Biochemist: This site on 50S ribosomal protein L7, from an Acholeplasmataceae bacterium, mixes greasy side chains, charged groups and loop backbone. How does a nanobody cover the hydrophobic parts while satisfying the polar ones? Here are the sequences, numbered sequentially along each chain rather than by an antibody scheme.

Target: MNRSKVLGYLGLARRANRLIAGSDAALWALSQGKARLVFIASDAARNTVNKFANKCHASNVPMINEYSSEELSKAIGKTLCKVLTVTDRGFSQAILGQLNGGIK

Starting nanobody: QVQLVESGGGLVQAGDSLTLSCAASGRTSSISGVGWFRQHPGKEREFVASIYFSLGLLYYADSVKGRFTISRDDVKNMVYLQMNSLKPEDTAVYYCAAQVNLIITRPPENYDYWGQGTQVTVSS

Modelled complex:
Amino acid sequence: MNRSKVLGYLGLARRANRLIAGSDAALWALSQGKARLVFIASDAARNTVNKFANKCHASNVPMINEYSSEELSKAIGKTLCKVLTVTDRGFSQAILGQLNGGIK
Amino acid sequence: QVQLVESGGGLVQAGDSLTLSCAASGRTSSISGVGWFRQHPGKEREFVASIYFSLGLLYYADSVKGRFTISRDDVKNMVYLQMNSLKPEDTAVYYCAAQVNLIITRPPENYDYWGQGTQVTVSS
Repeated sequence: MNRSKVLGYLGLARRANRLIAGSDAALWALSQGKARLVFIASDAARNTVNKFANKCHASNVPMINEYSSEELSKAIGKTLCKVLTVTDRGFSQAILGQLNGGIK
Repeated sequence: QVQLVESGGGLVQAGDSLTLSCAASGRTSSISGVGWFRQHPGKEREFVASIYFSLGLLYYADSVKGRFTISRDDVKNMVYLQMNSLKPEDTAVYYCAAQVNLIITRPPENYDYWGQGTQVTVSS
């Protein structure tokens, strides 16, 4: 259930223009301090995962590597999406709160 | 540069509780999170639970949610797995693992350091 809620929030964030798709967009958002939460597809290449893990860590932005490209793409009504960036703190906190152990 | 040591495993009866400990030493300030994994005989390691320090976020596999609790003692550099209502299917070698870069994840490939494991056996 929490899985579908997280993916639902991605759809809402997309429609609210609080989510951007793509690797270049994510790197831009990270460099500008606009990224709040980054999703990297679980089926992304290892080098891509490591690159974004390093960039997100340096920028103090949480990264989720849990959902397939198919799941992420379907959630935002697109195809072939492997990188999504949430740019809004409110959506970011809502998503993190839906992970099944909760925030302490 | 980080060493992890699990302890607290053993033989228990179904319905019992057990607490596993993960002690970290070395460059522990570089660790952003700790996960517990388990490996059943003849199977691949599976995710059990994780804790992400800066977020205060806890994450559980569905099979253990409500029975297991992951926690951290910041002062002692210890992470714990409290296992309640143990079942024979919980029998496995349990590993703790640590990550430097914070990645909210279940796959073990995102963890940088691993302990040697501790056996938990739950008899019926």

Structural biologist: It starts with CDR2 against the target's P62 and C-terminal tail, and CDR3 along target residues M63 to E66 and a neighboring helix. The structures are computed, and each substitution's effect is inferred from the modelled interface rather than measured.

Biochemist: The first trial is L58→A in CDR2. The binder's leucine rests on the target's G101 and K104, with a backbone hydrogen bond to G101.

Structural biologist: That gives a predicted loss. Alanine touches the target's I103 instead, and the backbone bond disappears, as does the bond from binder Y59 to target E66. A methyl group is probably too small to hold the tail in place.

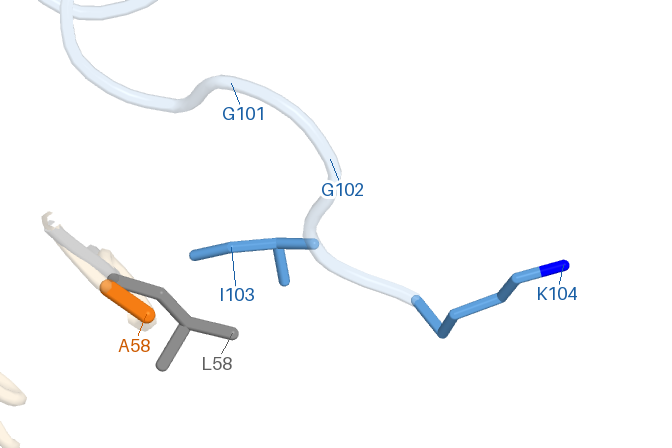
L58→A beside target residues G101 to K104, with the old side chain gray, the new one orange and the target blue. In every panel, a dashed line is a polar contact in that particular model; the description keeps to bonds found in a majority of the models.

Biochemist: Back on the starting design, what about N110→D? This CDR3 asparagine hydrogen-bonds to the target's R46 and N65.

Structural biologist: Predicted binding weakens. Aspartate forms a salt bridge with R46, but target N65 loses its bonds to this position and to binder T105. The amide can both donate and accept hydrogen bonds, which may matter more here than charge.

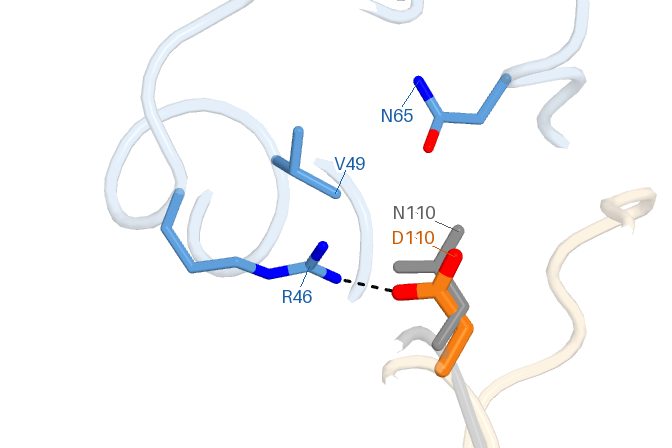
N110→D with target R46, V49 and N65.

Biochemist: Next is I104→T, in CDR3. The isoleucine pairs its backbone with target M63 and N65 and lies against target I64 and L99.

Structural biologist: Another predicted loss, and the nanobody adopts a different pose. Threonine only grazes target A53 and V61 to M63. Its smaller, polar side chain may fail to anchor the loop, though the changed pose blurs any local explanation.

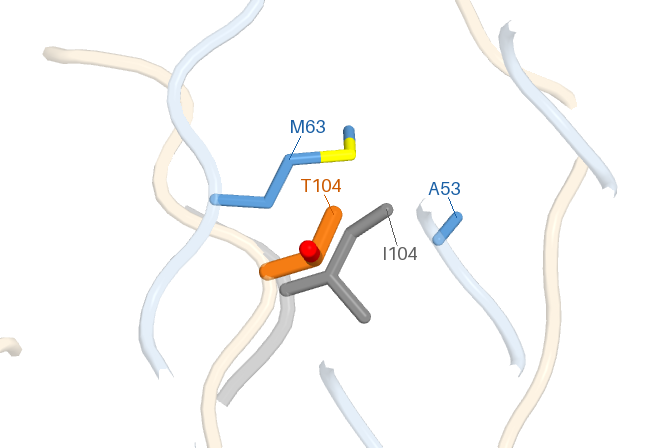
I104→T near target A53 and M63, with the old binder laid onto the new pose.

Biochemist: And T105→S next door, where the threonine hydrogen-bonds to the backbone of target N65?

Structural biologist: This is a predicted gain, so it becomes the best design so far. Serine sits against N65 without that bond. Dropping the methyl may ease the fit, but the contacts offer no clear reason.

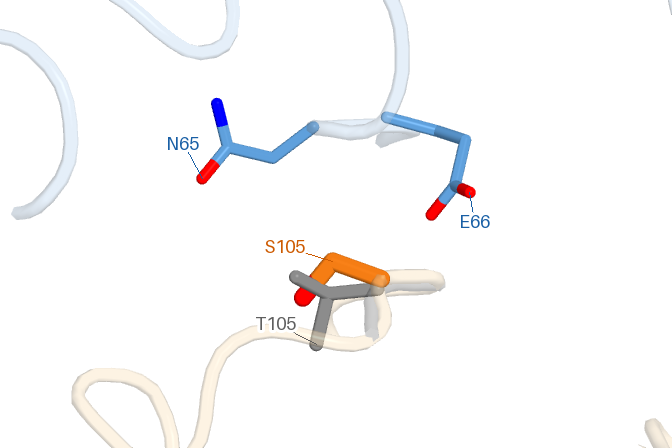
T105→S with target N65 and E66.

Biochemist: On that background comes Y59→L, in CDR2. The tyrosine leans on target E66 and hydrogen-bonds to it.

Structural biologist: The prediction improves again, and L59 joins S105 in the best design so far. Leucine trades E66 for the target's L99, which suggests that hydrophobic contact there is worth more than the polar bond.

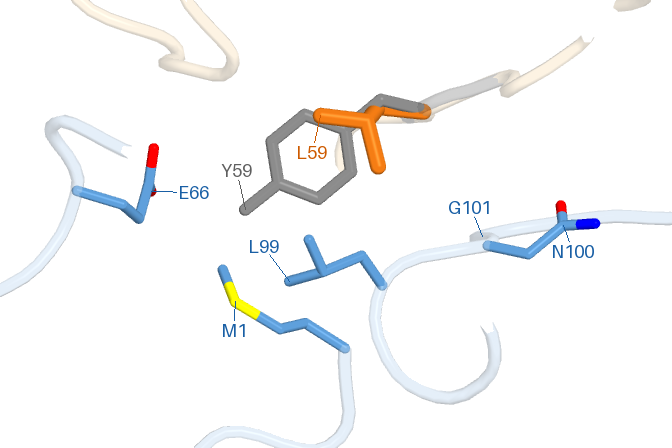
Y59→L among target M1, E66, L99, N100 and G101.

Biochemist: What does L58→F do? In this design the leucine's main contact is its backbone bond with target G101.

Structural biologist: Predicted binding is about the same, so leucine stays. Phenylalanine keeps the bond and spreads over target G101, G102 and K104. Given the alanine result, the position seems to need some bulk, with no return on more.

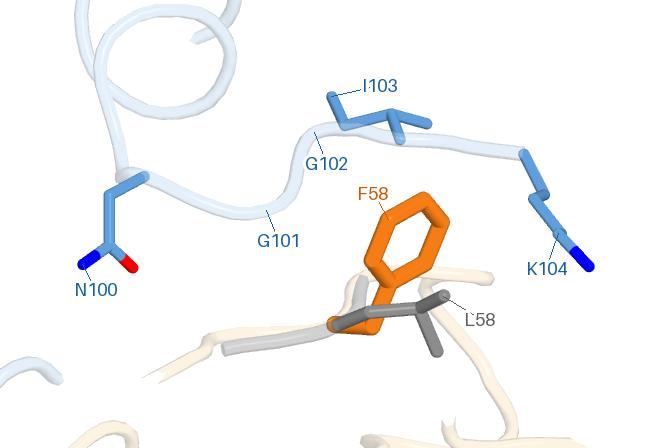
L58→F along target residues N100 to K104.

Biochemist: Then G56→H, at a CDR2 glycine that just brushes the target's K104.

Structural biologist: No real change is predicted, and glycine remains. Histidine lies against K104 and makes a backbone bond with it. That lysine ends the chain and is probably mobile, so holding it may earn little.

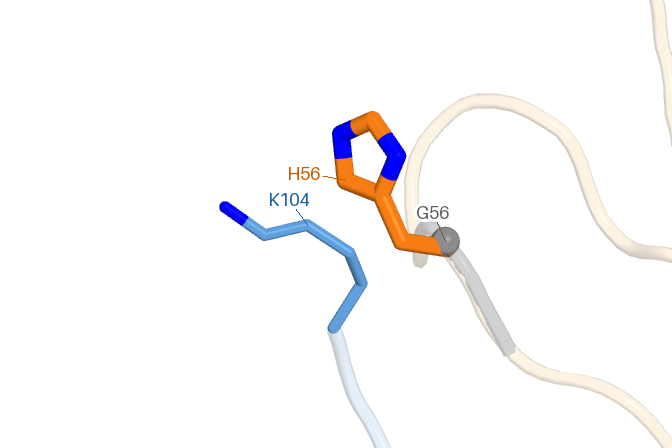
G56→H beside target K104.

Biochemist: How about I104→L? The binder's isoleucine still pairs with the backbone of target M63 and N65 and touches I64.

Structural biologist: The predicted loss is large. Leucine keeps the backbone bonds and contacts both M63 and I64, while binder L102 gains contact with target P62, so the contacts don't explain it. Perhaps isoleucine's branching at the beta carbon favors the extended backbone needed for pairing.

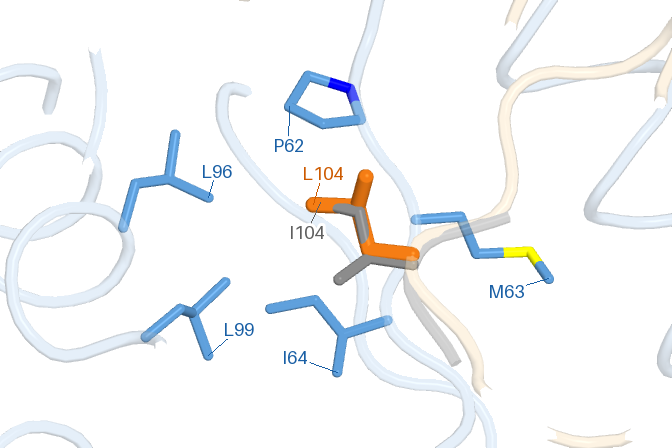
I104→L among target P62, M63, I64, L96 and L99.

Biochemist: And I104→Y, putting a phenol where isoleucine meets target I64?

Structural biologist: Again a large predicted loss. Tyrosine keeps the backbone pairing, reaches target I64, E66 and L99, and hydrogen-bonds to L99's backbone. Binder I103 picks up target N65, but binder L59 loses L99. The ring may crowd the space between the loops.

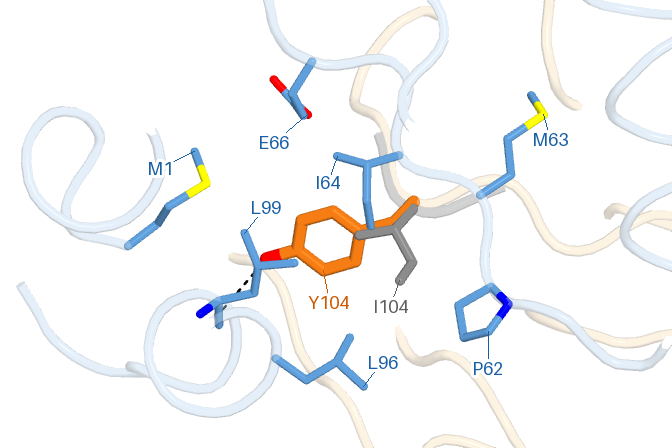
I104→Y with target M1, P62, M63, I64, E66, L96 and L99.

Biochemist: The next trial is N101→A, in CDR3. That asparagine lies on the target helix at A53 and H57 and hydrogen-bonds to N54.

Structural biologist: It comes out as a predicted loss. Alanine retains only H57. Binder V100 and L102 find new contacts, and binder L55 shifts from target P62 to L96, but this apparently cannot replace the amide's fit against the helix.

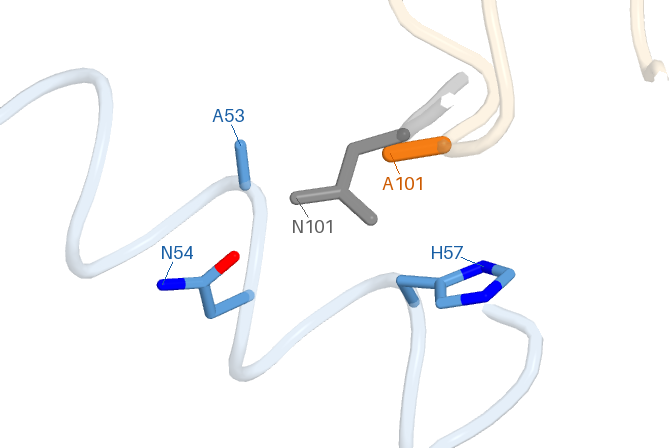
N101→A facing target A53, N54 and H57.

Biochemist: What of I104→F, a ring without a hydroxyl at the binder's contact with target I64?

Structural biologist: Predicted binding falls sharply. The backbone bonds survive, the ring touches target I64 and L99, and binder L55 gains target L96. So tyrosine's hydroxyl was probably not the main trouble. Isoleucine's particular shape and nonpolar character seem to count together, and it stays.

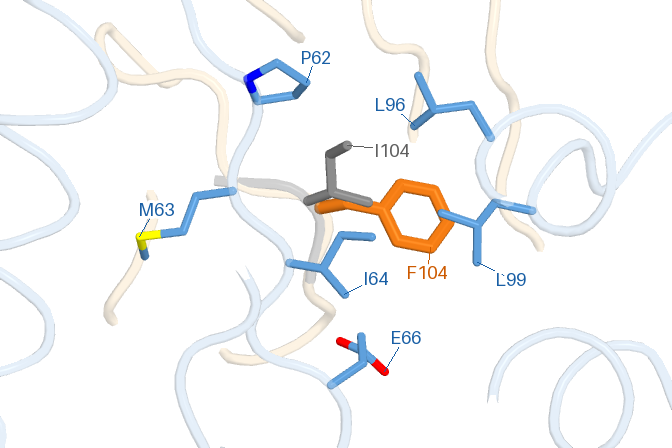
I104→F with target P62, M63, I64, E66, L96 and L99.

Biochemist: In CDR2, L57→S replaces a leucine that covers the target's L99 and N100.

Structural biologist: A large predicted loss follows. Serine still touches L99, which binder I104 now also reaches, but it loses N100. A small polar side chain likely leaves this greasy spot poorly covered.

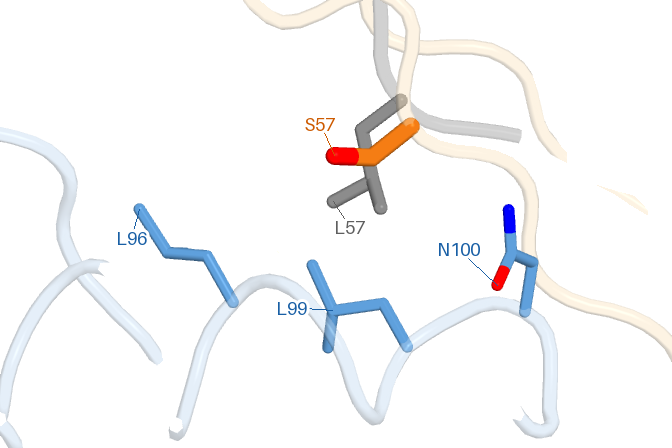
L57→S near target L96, L99 and N100.

Biochemist: And L55→E, where the binder's leucine sits on target P62?

Structural biologist: This too brings a steep predicted loss. Glutamate hardly reaches the target's P62 and I103, and new CDR3 contacts with target N65 and E66 don't compensate. A carboxylate is costly to strip of water, and a proline ring offers nothing in return.

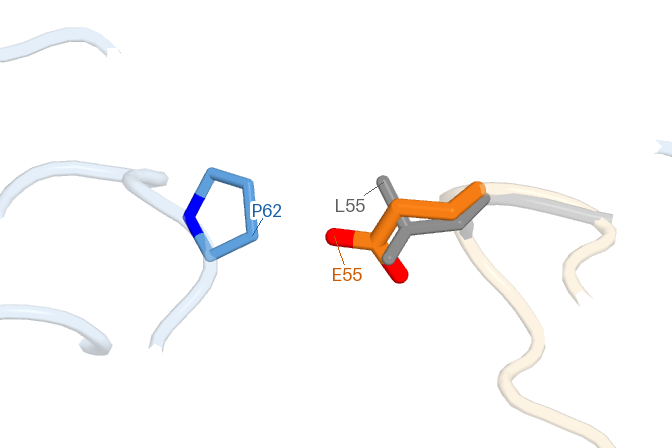
L55→E beside target P62.

Biochemist: Now G56→N, at the glycine loosely neighboring target K104.

Structural biologist: The prediction is essentially level, so it isn't kept. Asparagine only skims target N100, and presumably faces mostly solvent.

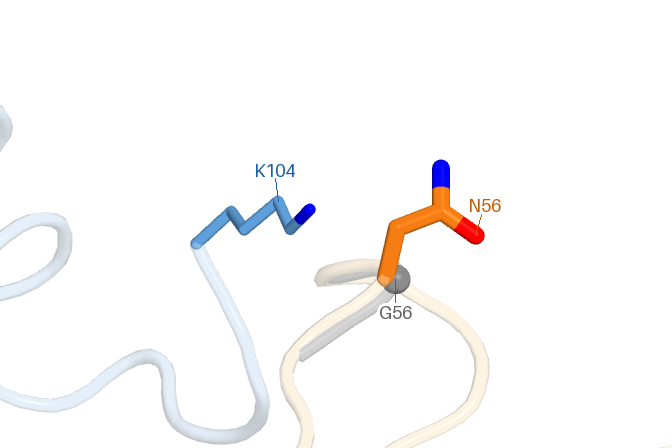
G56→N with target K104.

Biochemist: And G56→D, placing an acid near that same lysine?

Structural biologist: Once more, little predicted difference. Aspartate lies against K104 and forms a salt bridge, and binder L58 gains a backbone bond to target N100. An exposed ion pair competes with water, which could explain the lack of benefit. Glycine stays.

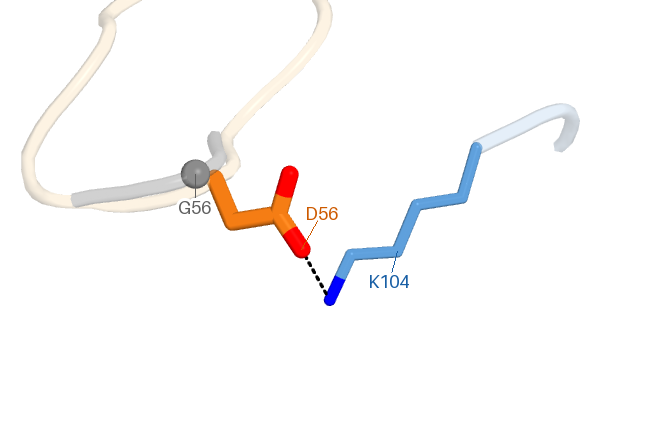
G56→D with target K104.

Biochemist: What happens with L59→I, given that the binder's leucine contacts target L99?

Structural biologist: It is a predicted tie, and leucine is retained. Isoleucine makes only glancing contact with L99, so close packing there cannot be the whole reason leucine beats tyrosine. A smaller aliphatic side chain may simply fit better.

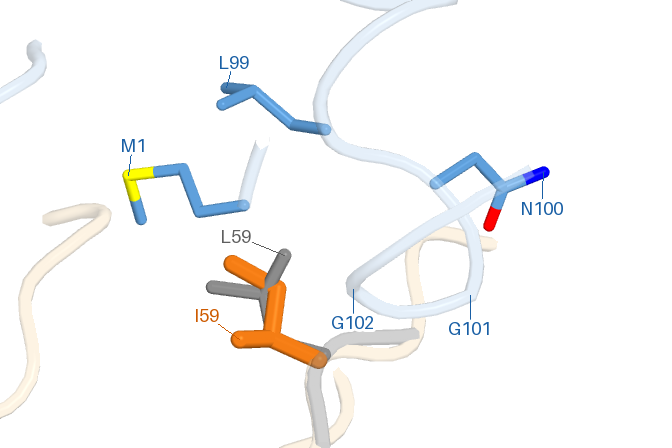
L59→I among target M1 and L99 to G102.

Biochemist: Next comes P107→N, in CDR3. The proline has only faint contact with target N65 and E66.

Structural biologist: Here the predicted gain is large, making this the best design so far. Asparagine itself merely brushes target R46. However, binder S105 now hydrogen-bonds to the backbone of target N65, and binder E109 forms a salt bridge with R46. Removing proline's constraint probably lets the loop settle.

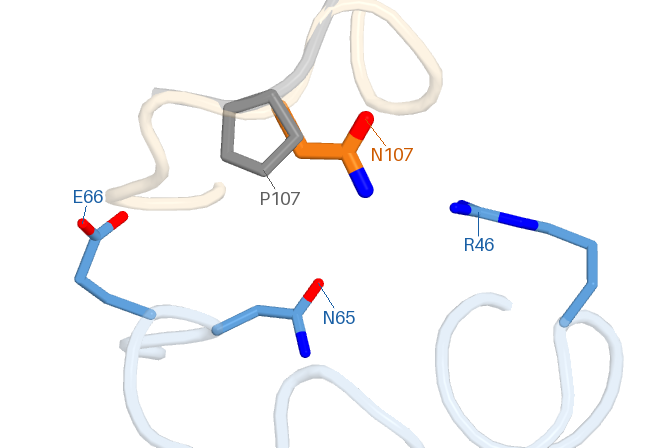
P107→N with target R46, N65 and E66.

Biochemist: With N107 in place, what about Q99→H? This CDR3 glutamine has no lasting contact with the target.

Structural biologist: The result is a predicted loss, although histidine has no lasting contact either. Binder L102 gains target H57, P62 and M63, while binder L58, K65 and I103 lose contacts with target G101, N100 and A53 respectively. The glutamine may help by shaping the loop.

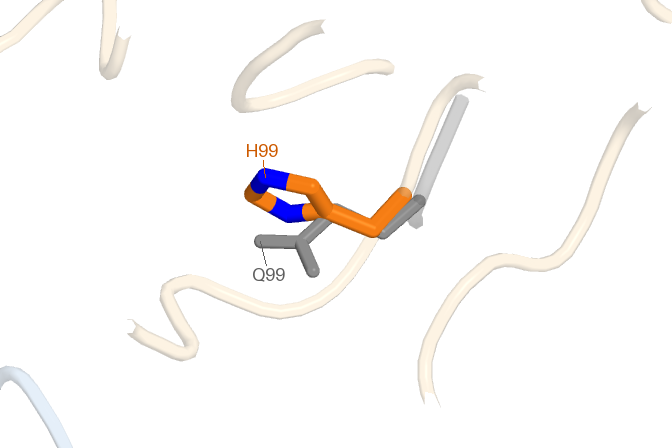
Q99→H, with no target residue close enough to be drawn.

Biochemist: And N107→F, replacing the asparagine that grazes target R46?

Structural biologist: Predicted binding holds about steady, so asparagine stays. The ring rests on target S42, N65 and E66, while binder L58 and K65 lose contacts with the tail. That such different residues perform alike suggests the earlier gain comes mainly from removing proline.

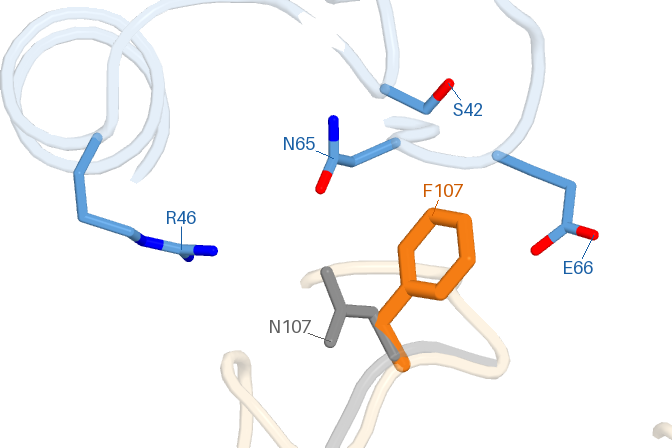
N107→F with target S42, R46, N65 and E66.

Biochemist: Which design is best overall?

Structural biologist: The one carrying Y59→L + T105→S + P107→N. It shows a large predicted gain over the start, and its interface is modelled with confidence.

Final nanobody: QVQLVESGGGLVQAGDSLTLSCAASGRTSSISGVGWFRQHPGKEREFVASIYFSLGLLLYADSVKGRFTISRDDVKNMVYLQMNSLKPEDTAVYYCAAQVNLIISRNPENYDYWGQGTQVTVSS

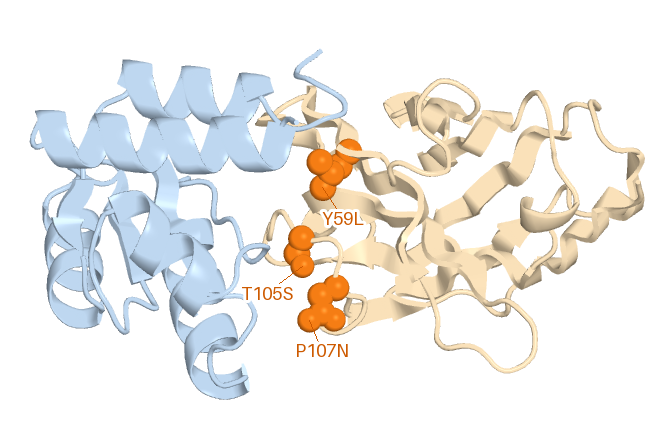
The whole final complex, with the target pale blue, the binder pale orange and the side chains that differ from the start as orange spheres.

Biochemist: So what does this target want from a binder?

Structural biologist: The predictions favor a CDR3 that pairs its backbone with target M63 and N65, with isoleucine at binder position 104 against target I64 and L99. Around it they favor amides, with binder N101 at target N54 and binder N110 at target R46 and N65. Serine suits binder 105, and asparagine or phenylalanine is preferred to proline at 107. Binder R106 and E109 form salt bridges with target E66 and R46, though neither is tested by substitution.

In CDR2, they favor hydrophobic side chains: leucine at 55 on target P62, leucine at 57 on target L99, leucine or phenylalanine at 58 along the tail, and leucine or isoleucine at 59. Binder position 56 tolerates every replacement tried.

They argue against charge at binder 55 or 110, small residues at 57, 58 or 101, histidine at 99, and threonine, leucine or an aromatic ring at 104. Extra contacts alone often bring no predicted gain, so the features to protect are side-chain fit and loop shape.